An antibody Fv against a Neisseria periplasmic protein

The site on this Neisseria periplasmic protein posed a problem of mixed chemistry. A helix and neighbouring strands presented hydrophobic side chains among charged groups, hydroxyls and exposed backbone. A binder had to cover the nonpolar surface while compensating any polar group that it cut off from water.

The target sequence was: MNKRTGTVFLTVLSLVLSPMAVSKEKSINIAEDTSGLPAALSENLARTSLSMGVKEPVNIRSSNEGGNRYAVVSGSSSTSCKIKLSKDDQPKILGVSCK

The starting Fv was: VH: EVQLVQSGAEVKKPGSSVKVSCKASGGSFRDSAISWVRQAPGQGLEWMGAIYVFIDITNYAQKFQGRVTITADESTSTAYMELSSLRSEDTAVYYCARPKEGQRALHYWGQGTLVTVSS VL: NFMLTQPHSVSESPGKTVTISCTRSSGSIGDYYVQWYQQRPGSAPTTVIYENDKRPSGVPDRFSGSIDSSSNSASLTISGLKTEDEADYYCQSSGGDNNPMVFGGGTKLTVL

Co-folded model of the target and the binder:
């Protein structure tokens, strides 16, 4: 008579580790975005600009100056940020200047 | 509350490099812009550059372009400033500083790091 | 490029009022926020005015900031001067693409 005893699979007793510590990024109030940039990039531009003093609701527009591609991020305060972008199909942030 | 703690004083020879660290505690390091500002003895404040940590972008003052490198390590909440090709005029106290969230002014300052360049 | 010009030194008696000027060489002073920093000997700077005229928590209301577009300048005004106000004061602003943070030359305030 063989007794099977090696079947200690898994105690699916799931962890008490609550995912309550998982934080997520707060949604940004973008009133207008005429830049034509990918949404993820626009979100990063907005978030960076908020950290530098731009206030919601946020407006994003594109600008071309001296052969360079820029995004201009503004809001309800007098602060605005001018963000230099690469000319690639997938633009990258090259610099940030806020006033 | 945010605190910035810098590495200790250094004595360097001309032509060498120095790397100063700035460890942050409190607040969100990732959402910060860390500036480096120096002050030569008896002189005013001079901005050297900054890093926007979240997007890993640096701006350098034109005077230091090519000699300064500013970096950040999110895993240790530490910013670094490296200045190369040192000369006696680089003798100064070097500060790291950052604004409060959503402000422009540099509200939080490190204690400063004296770098002396002498032969 | 632009510069922020401050007087090298100012002095005034306790209880009086002093004004420290900060003149912008190019571009409009009103287009860029002005900050003011106080630095006591041997210490890191501290912010006394931000966004032209706002005080951080803990800064007394005898410190005030203002902008004058006609002279293209900012001013820090300290009323009711105390001996503890003796320090170096720096204005700071920004400009365009090339100079996101420029300090004035600094002003040594002496309280006699």
């Amino acid at each position: 008579m063989n007794k099977r005893t090696g079947t200690v699979f898994l105690t699916v007793l799931s962890l008490v580790l609550s995912p309550m510590a998982v934080s997520k990024e707060k949604s940004i109030n973008i009133a207008e975005d005429t830049s034509g940039l990918p949404a993820a990039l626009s979100e990063n531009l907005a978030r960076t600009s908020l950290s530098m003093g731009v206030k919601e609701p946020v407006n994003i527009r594109s600008s071309n100056e001296g052969g360079n591609r820029y995004a201009v991020v503004s809001g309800s305060s007098s602060t605005s940020c001018k963000i230099k972008l690469s000319k690639d199909d997938q633009p990258k942030i090259l610099g940030v200047s806020c006033k | 509350e945010v605190q910035l703690v810098q590495s200790g004083a250094e004595v360097k020879k001309p032509g060498s490099s120095v790397k100063v660290s700035c460890k942050a505690s409190g607040g969100s390091f990732r959402d910060s812009a860390i500036s480096w500002v120096r002050q030569a003895p008896g002189q005013g404040l001079e901005w050297m550059g900054a890093i926007y940590v979240f997007i890993d972008i640096t701006n350098y003052a034109q005077k230091f372009q090519g000699r300064v490198t500013i970096t950040a390590d999110e895993s240790t909440s530490t910013a670094y400033m490296e200045l190369s090709s040192l000369r006696s005029e680089d003798t100064a106290v070097y500060y790291c500083a950052r604004p409060k969230e959503g402000q422009r002014a540099l509200h939080y300052w490190g204690q400063g790091t004296l770098v002396t360049v002498s032969s | 490029n632009f510069m922020l010009t401050q007087p090298h030194s100012v002095s005034e008696s306790p209880g009086k009022t002093v004004t420290i000027s900060c003149t912008r060489s190019s571009g409009s002073i009103g287009d860029y926020y002005v900050q003011w920093y106080q630095q006591r000997p041997g210490s890191a700077p501290t912010t006394v005015i931000y966004e032209n005229d706002k005080r951080p928590s803990g800064v007394p209301d005898r410190f005030s900031g203002s902008i004058d577009s006609s002279s293209n300048s900012a001013s820090l005004t300290i009323s009711g001067l105390k001996t503890e106000d003796e320090a170096d004061y720096y204005c700071q602003s920004s400009g365009g693409d090339n100079n996101p943070m420029v300090f004035g030359g600094g002003t040594k305030l002496t309280v006699l």

All structures and binding outcomes described here were computed rather than measured. HC and LC mark the binder's heavy and light chains, and numbering runs sequentially along each chain, without an antibody numbering scheme. Each round edited the best design so far, called the baseline, and was compared with it.

Round 1 combined HC Glu101→Gln and HC Arg104→Ile, which, per the model, probably lowered affinity. Both positions lay in CDR-H3. HC Glu101 had only grazed target Ser51, whereas HC Arg104 had rested against target Met52 and Cys98 and hydrogen-bonded to the Cys98 backbone. An isoleucine side chain cannot make that bond, but the variant could not be placed reliably on the target, and neither edit could be blamed alone. Both were dropped.

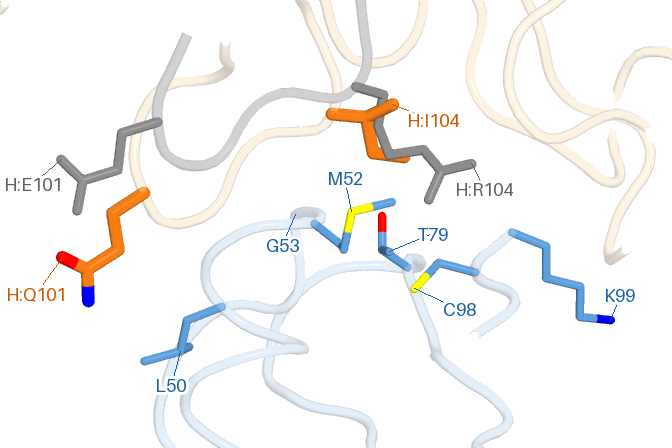
HC Glu101→Gln and HC Arg104→Ile near target Leu50, Met52 and Cys98, with old side chains in gray, new ones in orange and target residues in blue. Throughout, dashed lines are the polar contacts of just the one model drawn; the discussion ignores those that don't recur across predictions.

Round 2 tried HC Arg104→Glu, and the prediction was that binding would probably be compromised if this edit were made. No dependable bound structure emerged. Glutamate reversed the charge and had no side-chain donor for a backbone carbonyl, so losing the hydrogen bond to target Cys98 was a plausible cause.

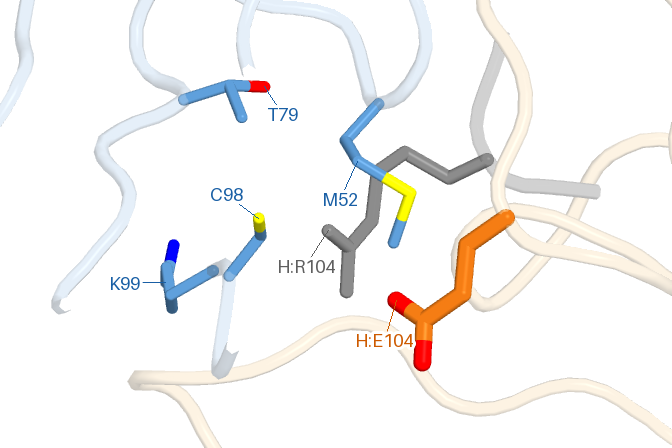
HC Arg104→Glu with target Met52, Thr79, Cys98 and Lys99.

In round 3, the HC Gly102→Tyr variant was predicted to bind less tightly than the baseline. This CDR-H3 glycine had used its backbone to hydrogen-bond with target Lys55 and the backbone of target Ser51. Glycine permits close approaches and conformations that larger residues resist, so tyrosine may have disturbed the loop's fit, although the variant's placement was too uncertain to confirm this.

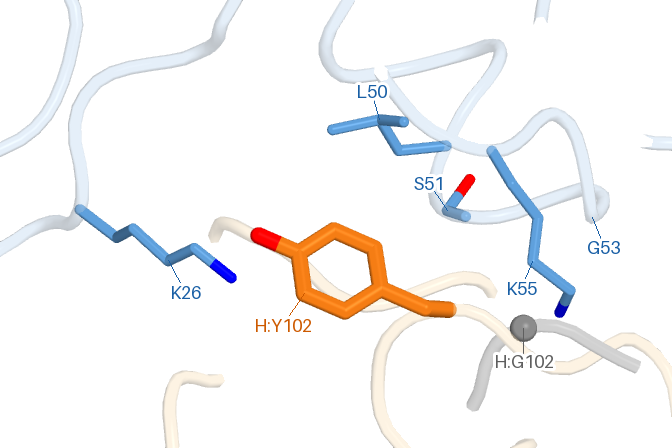
HC Gly102→Tyr with target Leu50, Ser51, Gly53 and Lys55.

Carrying LC Asp97→Glu in round 4, the binder formed an interaction whose computed strength roughly matched the baseline's. The CDR-L3 aspartate had made a salt bridge with target Lys82. Glutamate, longer by a methylene, instead lay against target Ser97 and hydrogen-bonded to it through its own backbone. The exchange appeared to be about even, and aspartate stayed.

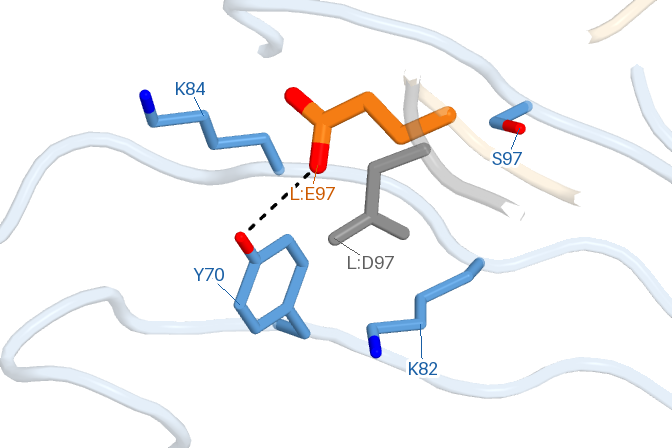
LC Asp97→Glu with target Tyr70, Lys82, Lys84 and Ser97.

Round 5 made HC Arg104→Trp, and it seemed from the model that this variant bound less strongly than the baseline. It yielded no trustworthy geometry. Tryptophan offered ample surface for target Met52, but its rigid rings may have been unable to combine packing with a backbone hydrogen bond, as the flexible arginine had. The starting design remained the baseline.

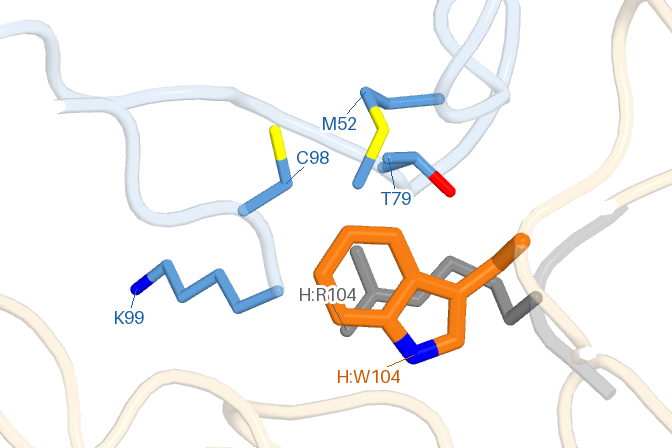
HC Arg104→Trp with target Met52, Thr79, Cys98 and Lys99.

With HC Arg104→Gln in round 6, predicted binding improved. Glutamine gave up arginine's contacts with target Cys98, stayed against target Met52 and hydrogen-bonded to the Met52 backbone. Elsewhere, LC Tyr33 gained a hydrogen bond to target Thr79. Set beside isoleucine, glutamate and tryptophan, this suggested that the position suited a slender, flexible hydrogen-bond donor and did not need a positive charge. The variant became the baseline.

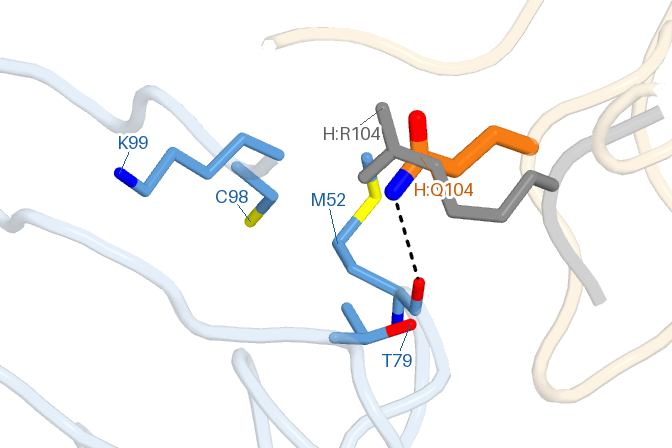
HC Arg104→Gln with target Met52, Thr79, Cys98 and Lys99.

Round 7 paired HC Asn59→Met with LC Asp31→Gln, which, according to the model, probably left affinity about the same. HC Asn59, in CDR-H2, had hydrogen-bonded to the backbone of target Val96 at the start, but only brushed that residue in the current baseline. Methionine lay along target Gly95 and Val96. In CDR-L1, LC residue 31 hardly reached target Lys99 before or after. The added packing brought no evident net benefit, and neither edit was kept.

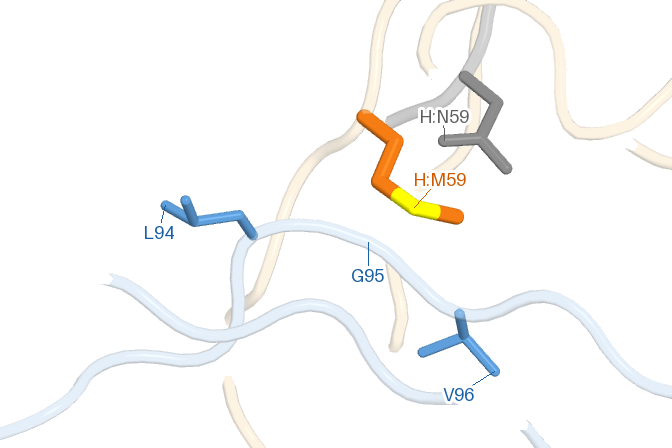
HC Asn59→Met with target Leu94, Gly95 and Val96.

Round 8 tried HC Ile55→Leu, an edit that would probably compromise binding severely, by the model's estimate. This CDR-H2 isoleucine had nestled against target Thr48 and Ile93, spanning helix and strand. Leucine has the same size and similar hydrophobicity but branches one carbon farther out, so shape may have mattered. With no reliable structure for the variant, the size of the loss went unexplained.

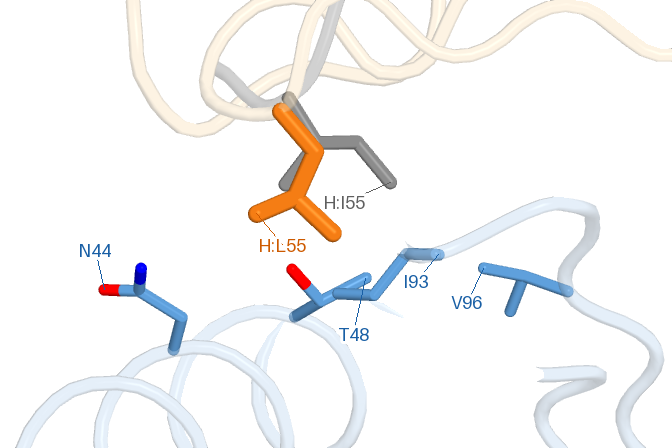
HC Ile55→Leu with target Asn44, Thr48, Ile93 and Val96.

In round 9, the HC Phe54→Glu variant was computed to bind far less tightly than the baseline. The CDR-H2 ring had covered target Asn44 and Arg47 on the helix. Glutamate might have looked a natural partner for that arginine, yet no convincing complex formed in the model. Exposed ion pairs often gain little over hydration, and the lost nonpolar surface probably counted for more. Phenylalanine stayed.

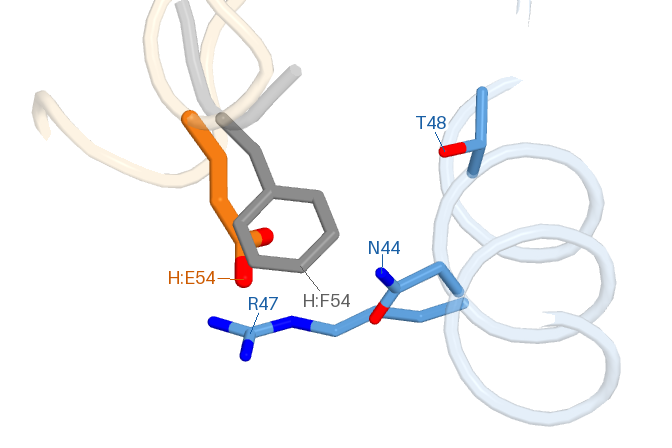
HC Phe54→Glu, with the variant laid onto the earlier design's pose, beside target Asn44, Arg47 and Thr48.

Carrying HC Glu101→Tyr in round 10, the binder formed a predicted interaction far stronger than the baseline's. Where glutamate had scarcely met target Ser51, tyrosine settled against both Leu50 and Ser51. The likely explanation was that a broad ring could shield this part of the helix from water, whereas a carboxylate preferred to remain hydrated. The edit joined HC Gln104 in the baseline.

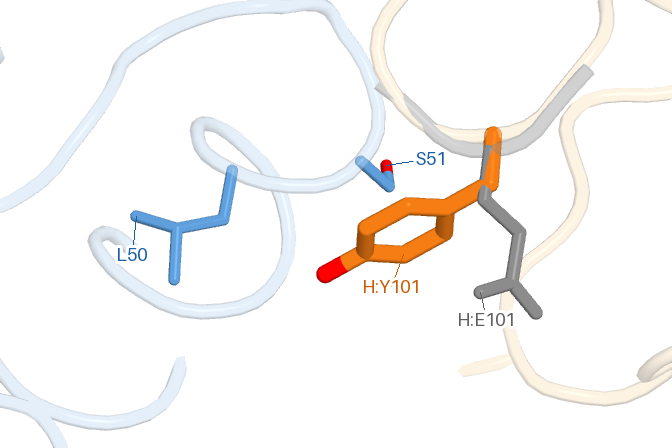
HC Glu101→Tyr with target Leu50 and Ser51.

Round 11 combined HC Ile55→Ala and LC Asp97→Val, and the modelled variant seemed to bind less strongly than the baseline. Alanine touched target Asn44 in place of Thr48 and Ile93. LC Asp97 had by now been leaning on target Tyr70 and hydrogen-bonding to it, while valine instead contacted target Lys82, Lys84 and the stretch from Gly95 to Ser97.

Elsewhere, LC Ser94 gained a hydrogen bond to target Ser97, and LC Tyr33 lost its bond to target Ser78. Target Arg47 lost both a salt bridge with HC Asp31 and a like-charge encounter with HC Arg30. Removing isoleucine's bulk was a plausible cost, but the edits were not tested separately. Both were discarded.

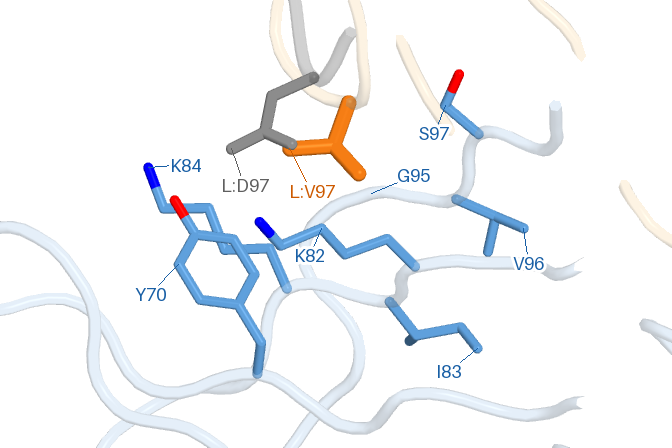
LC Asp97→Val with target Tyr70, Lys82, Lys84 and Gly95 through Ser97.

With HC Phe54→Leu and HC Ile57→Phe in round 12, computed binding improved. Leucine preserved the contacts with target Asn44 and Arg47. Farther along CDR-H2, HC Ile57 had been resting on target Ile93 alone, and phenylalanine extended over Ile93, Leu94, Gly95 and Val96. A flat ring can approach a strand closely where glycine leaves it uncovered, which may have helped.

HC Ile55 also gained contact with target Asn44, and the HC Asp31 backbone hydrogen-bonded to target Ser51. The attraction of HC Asp31 to target Arg47 disappeared, as did the repulsion from HC Arg30. Credit belonged to the pair of edits, and both entered the baseline.

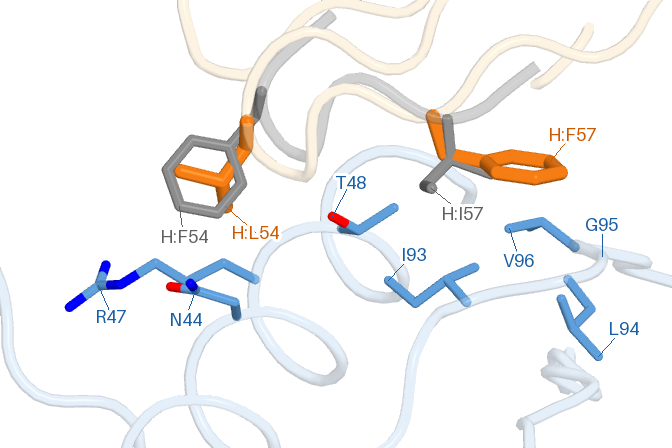
HC Phe54→Leu and HC Ile57→Phe with target Asn44, Arg47 and Ile93 through Val96.

Round 13 made LC Asp31→Gln and LC Asp97→Ile, which, per the model, probably did little to affinity. LC residue 31 again stayed at the fringe of target Lys99. Isoleucine exchanged the hydrogen bond to target Tyr70 for packing against Tyr70, Lys82, Lys84, Gly95 and Ser97. Nonpolar contact with this largely polar patch may merely have offset the lost bond. The baseline was unchanged.

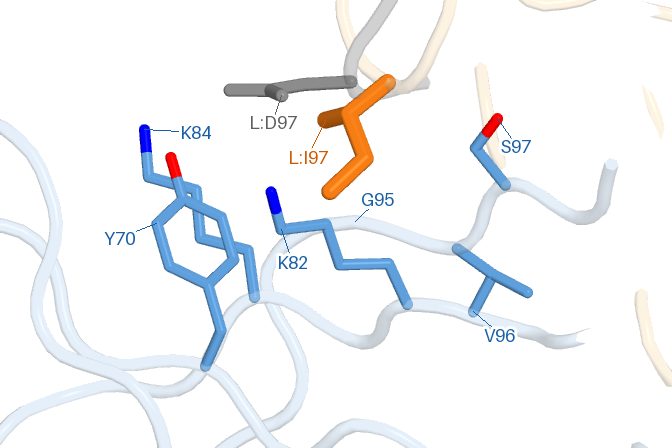
LC Asp97→Ile with target Tyr70, Lys82, Lys84, Gly95 and Ser97.

Round 14 tried LC Asn99→Trp, and the calculation indicated that binding would probably be about the same if it were made. Neither residue at this CDR-L3 position kept a consistent contact with the target, so the larger side chain presumably had nothing to cover. The edit was not retained.

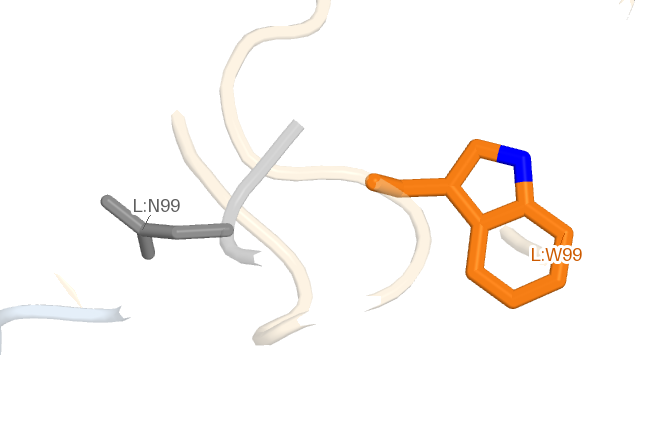
LC Asn99→Trp, with the old binder laid onto the new pose and no target residue close enough to draw.

In round 15, the variant with HC Leu54→Asp and HC Ile55→Phe was predicted to bind far less tightly than the baseline. Aspartate replaced leucine's packing against target Asn44 and Arg47 with a salt bridge to Arg47. Phenylalanine kept isoleucine's contacts with target Asn44 and Ile93 and added Leu45, Thr48 and Val96, while HC Arg30 lost a salt bridge with target Glu25. These contacts alone did not explain so large a drop. Dehydrating the carboxylate or accommodating the ring may have been costly, and neither edit was kept.

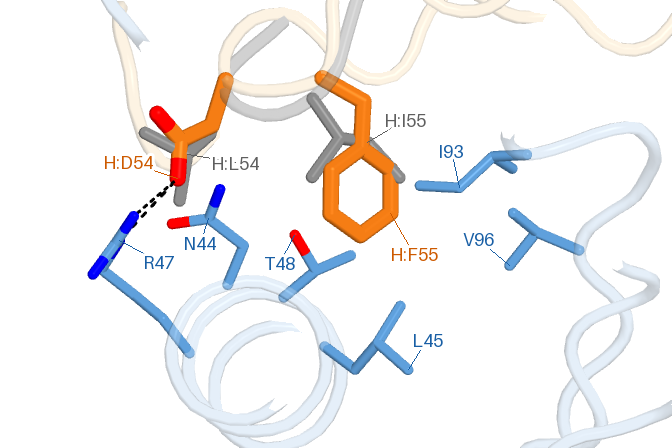
HC Leu54→Asp and HC Ile55→Phe, with the old binder laid onto the new pose, beside target Asn44, Arg47, Thr48 and Ile93.

The best design overall was the round 12 variant, which carried HC Phe54→Leu, Ile57→Phe, Glu101→Tyr and Arg104→Gln with an unchanged LC. Its predicted binding ranked far above that of the start.

Its sequence was: VH: EVQLVQSGAEVKKPGSSVKVSCKASGGSFRDSAISWVRQAPGQGLEWMGAIYVLIDFTNYAQKFQGRVTITADESTSTAYMELSSLRSEDTAVYYCARPKYGQQALHYWGQGTLVTVSS VL: NFMLTQPHSVSESPGKTVTISCTRSSGSIGDYYVQWYQQRPGSAPTTVIYENDKRPSGVPDRFSGSIDSSSNSASLTISGLKTEDEADYYCQSSGGDNNPMVFGGGTKLTVL

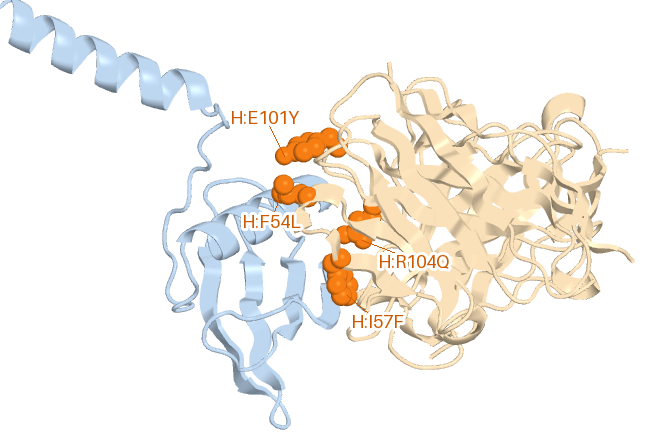
The whole final complex, with the target in pale blue, the binder in pale orange and side chains that differ from the start as orange spheres.

The predictions favored an interface carried by CDR-H2 and CDR-H3. Around target Leu50 to Met52, they preferred tyrosine's ring at HC 101, a glycine making backbone contact at HC 102, and a flexible, neutral donor at HC 104. Across the helix and the Ile93 to Val96 stretch, where HC Tyr52 also packed, they favored a hydrophobic residue at HC 54, isoleucine at HC 55, and phenylalanine at HC 57, the last tested only alongside HC Leu54. LC Tyr32 and Tyr33 supplied further contacts, while LC 97 appeared tolerant of different side chains.

The predictions argued against acidic residues at HC 54 despite the nearby arginine, against bulk at HC 102, and against glutamate or large hydrophobic groups at HC 104. Every variant that replaced HC Ile55 ranked lower. Overall, they favored well-fitted nonpolar surface joined to hydrogen bonds with the target's backbone, and extra contacts or a new salt bridge did not by themselves ensure a gain.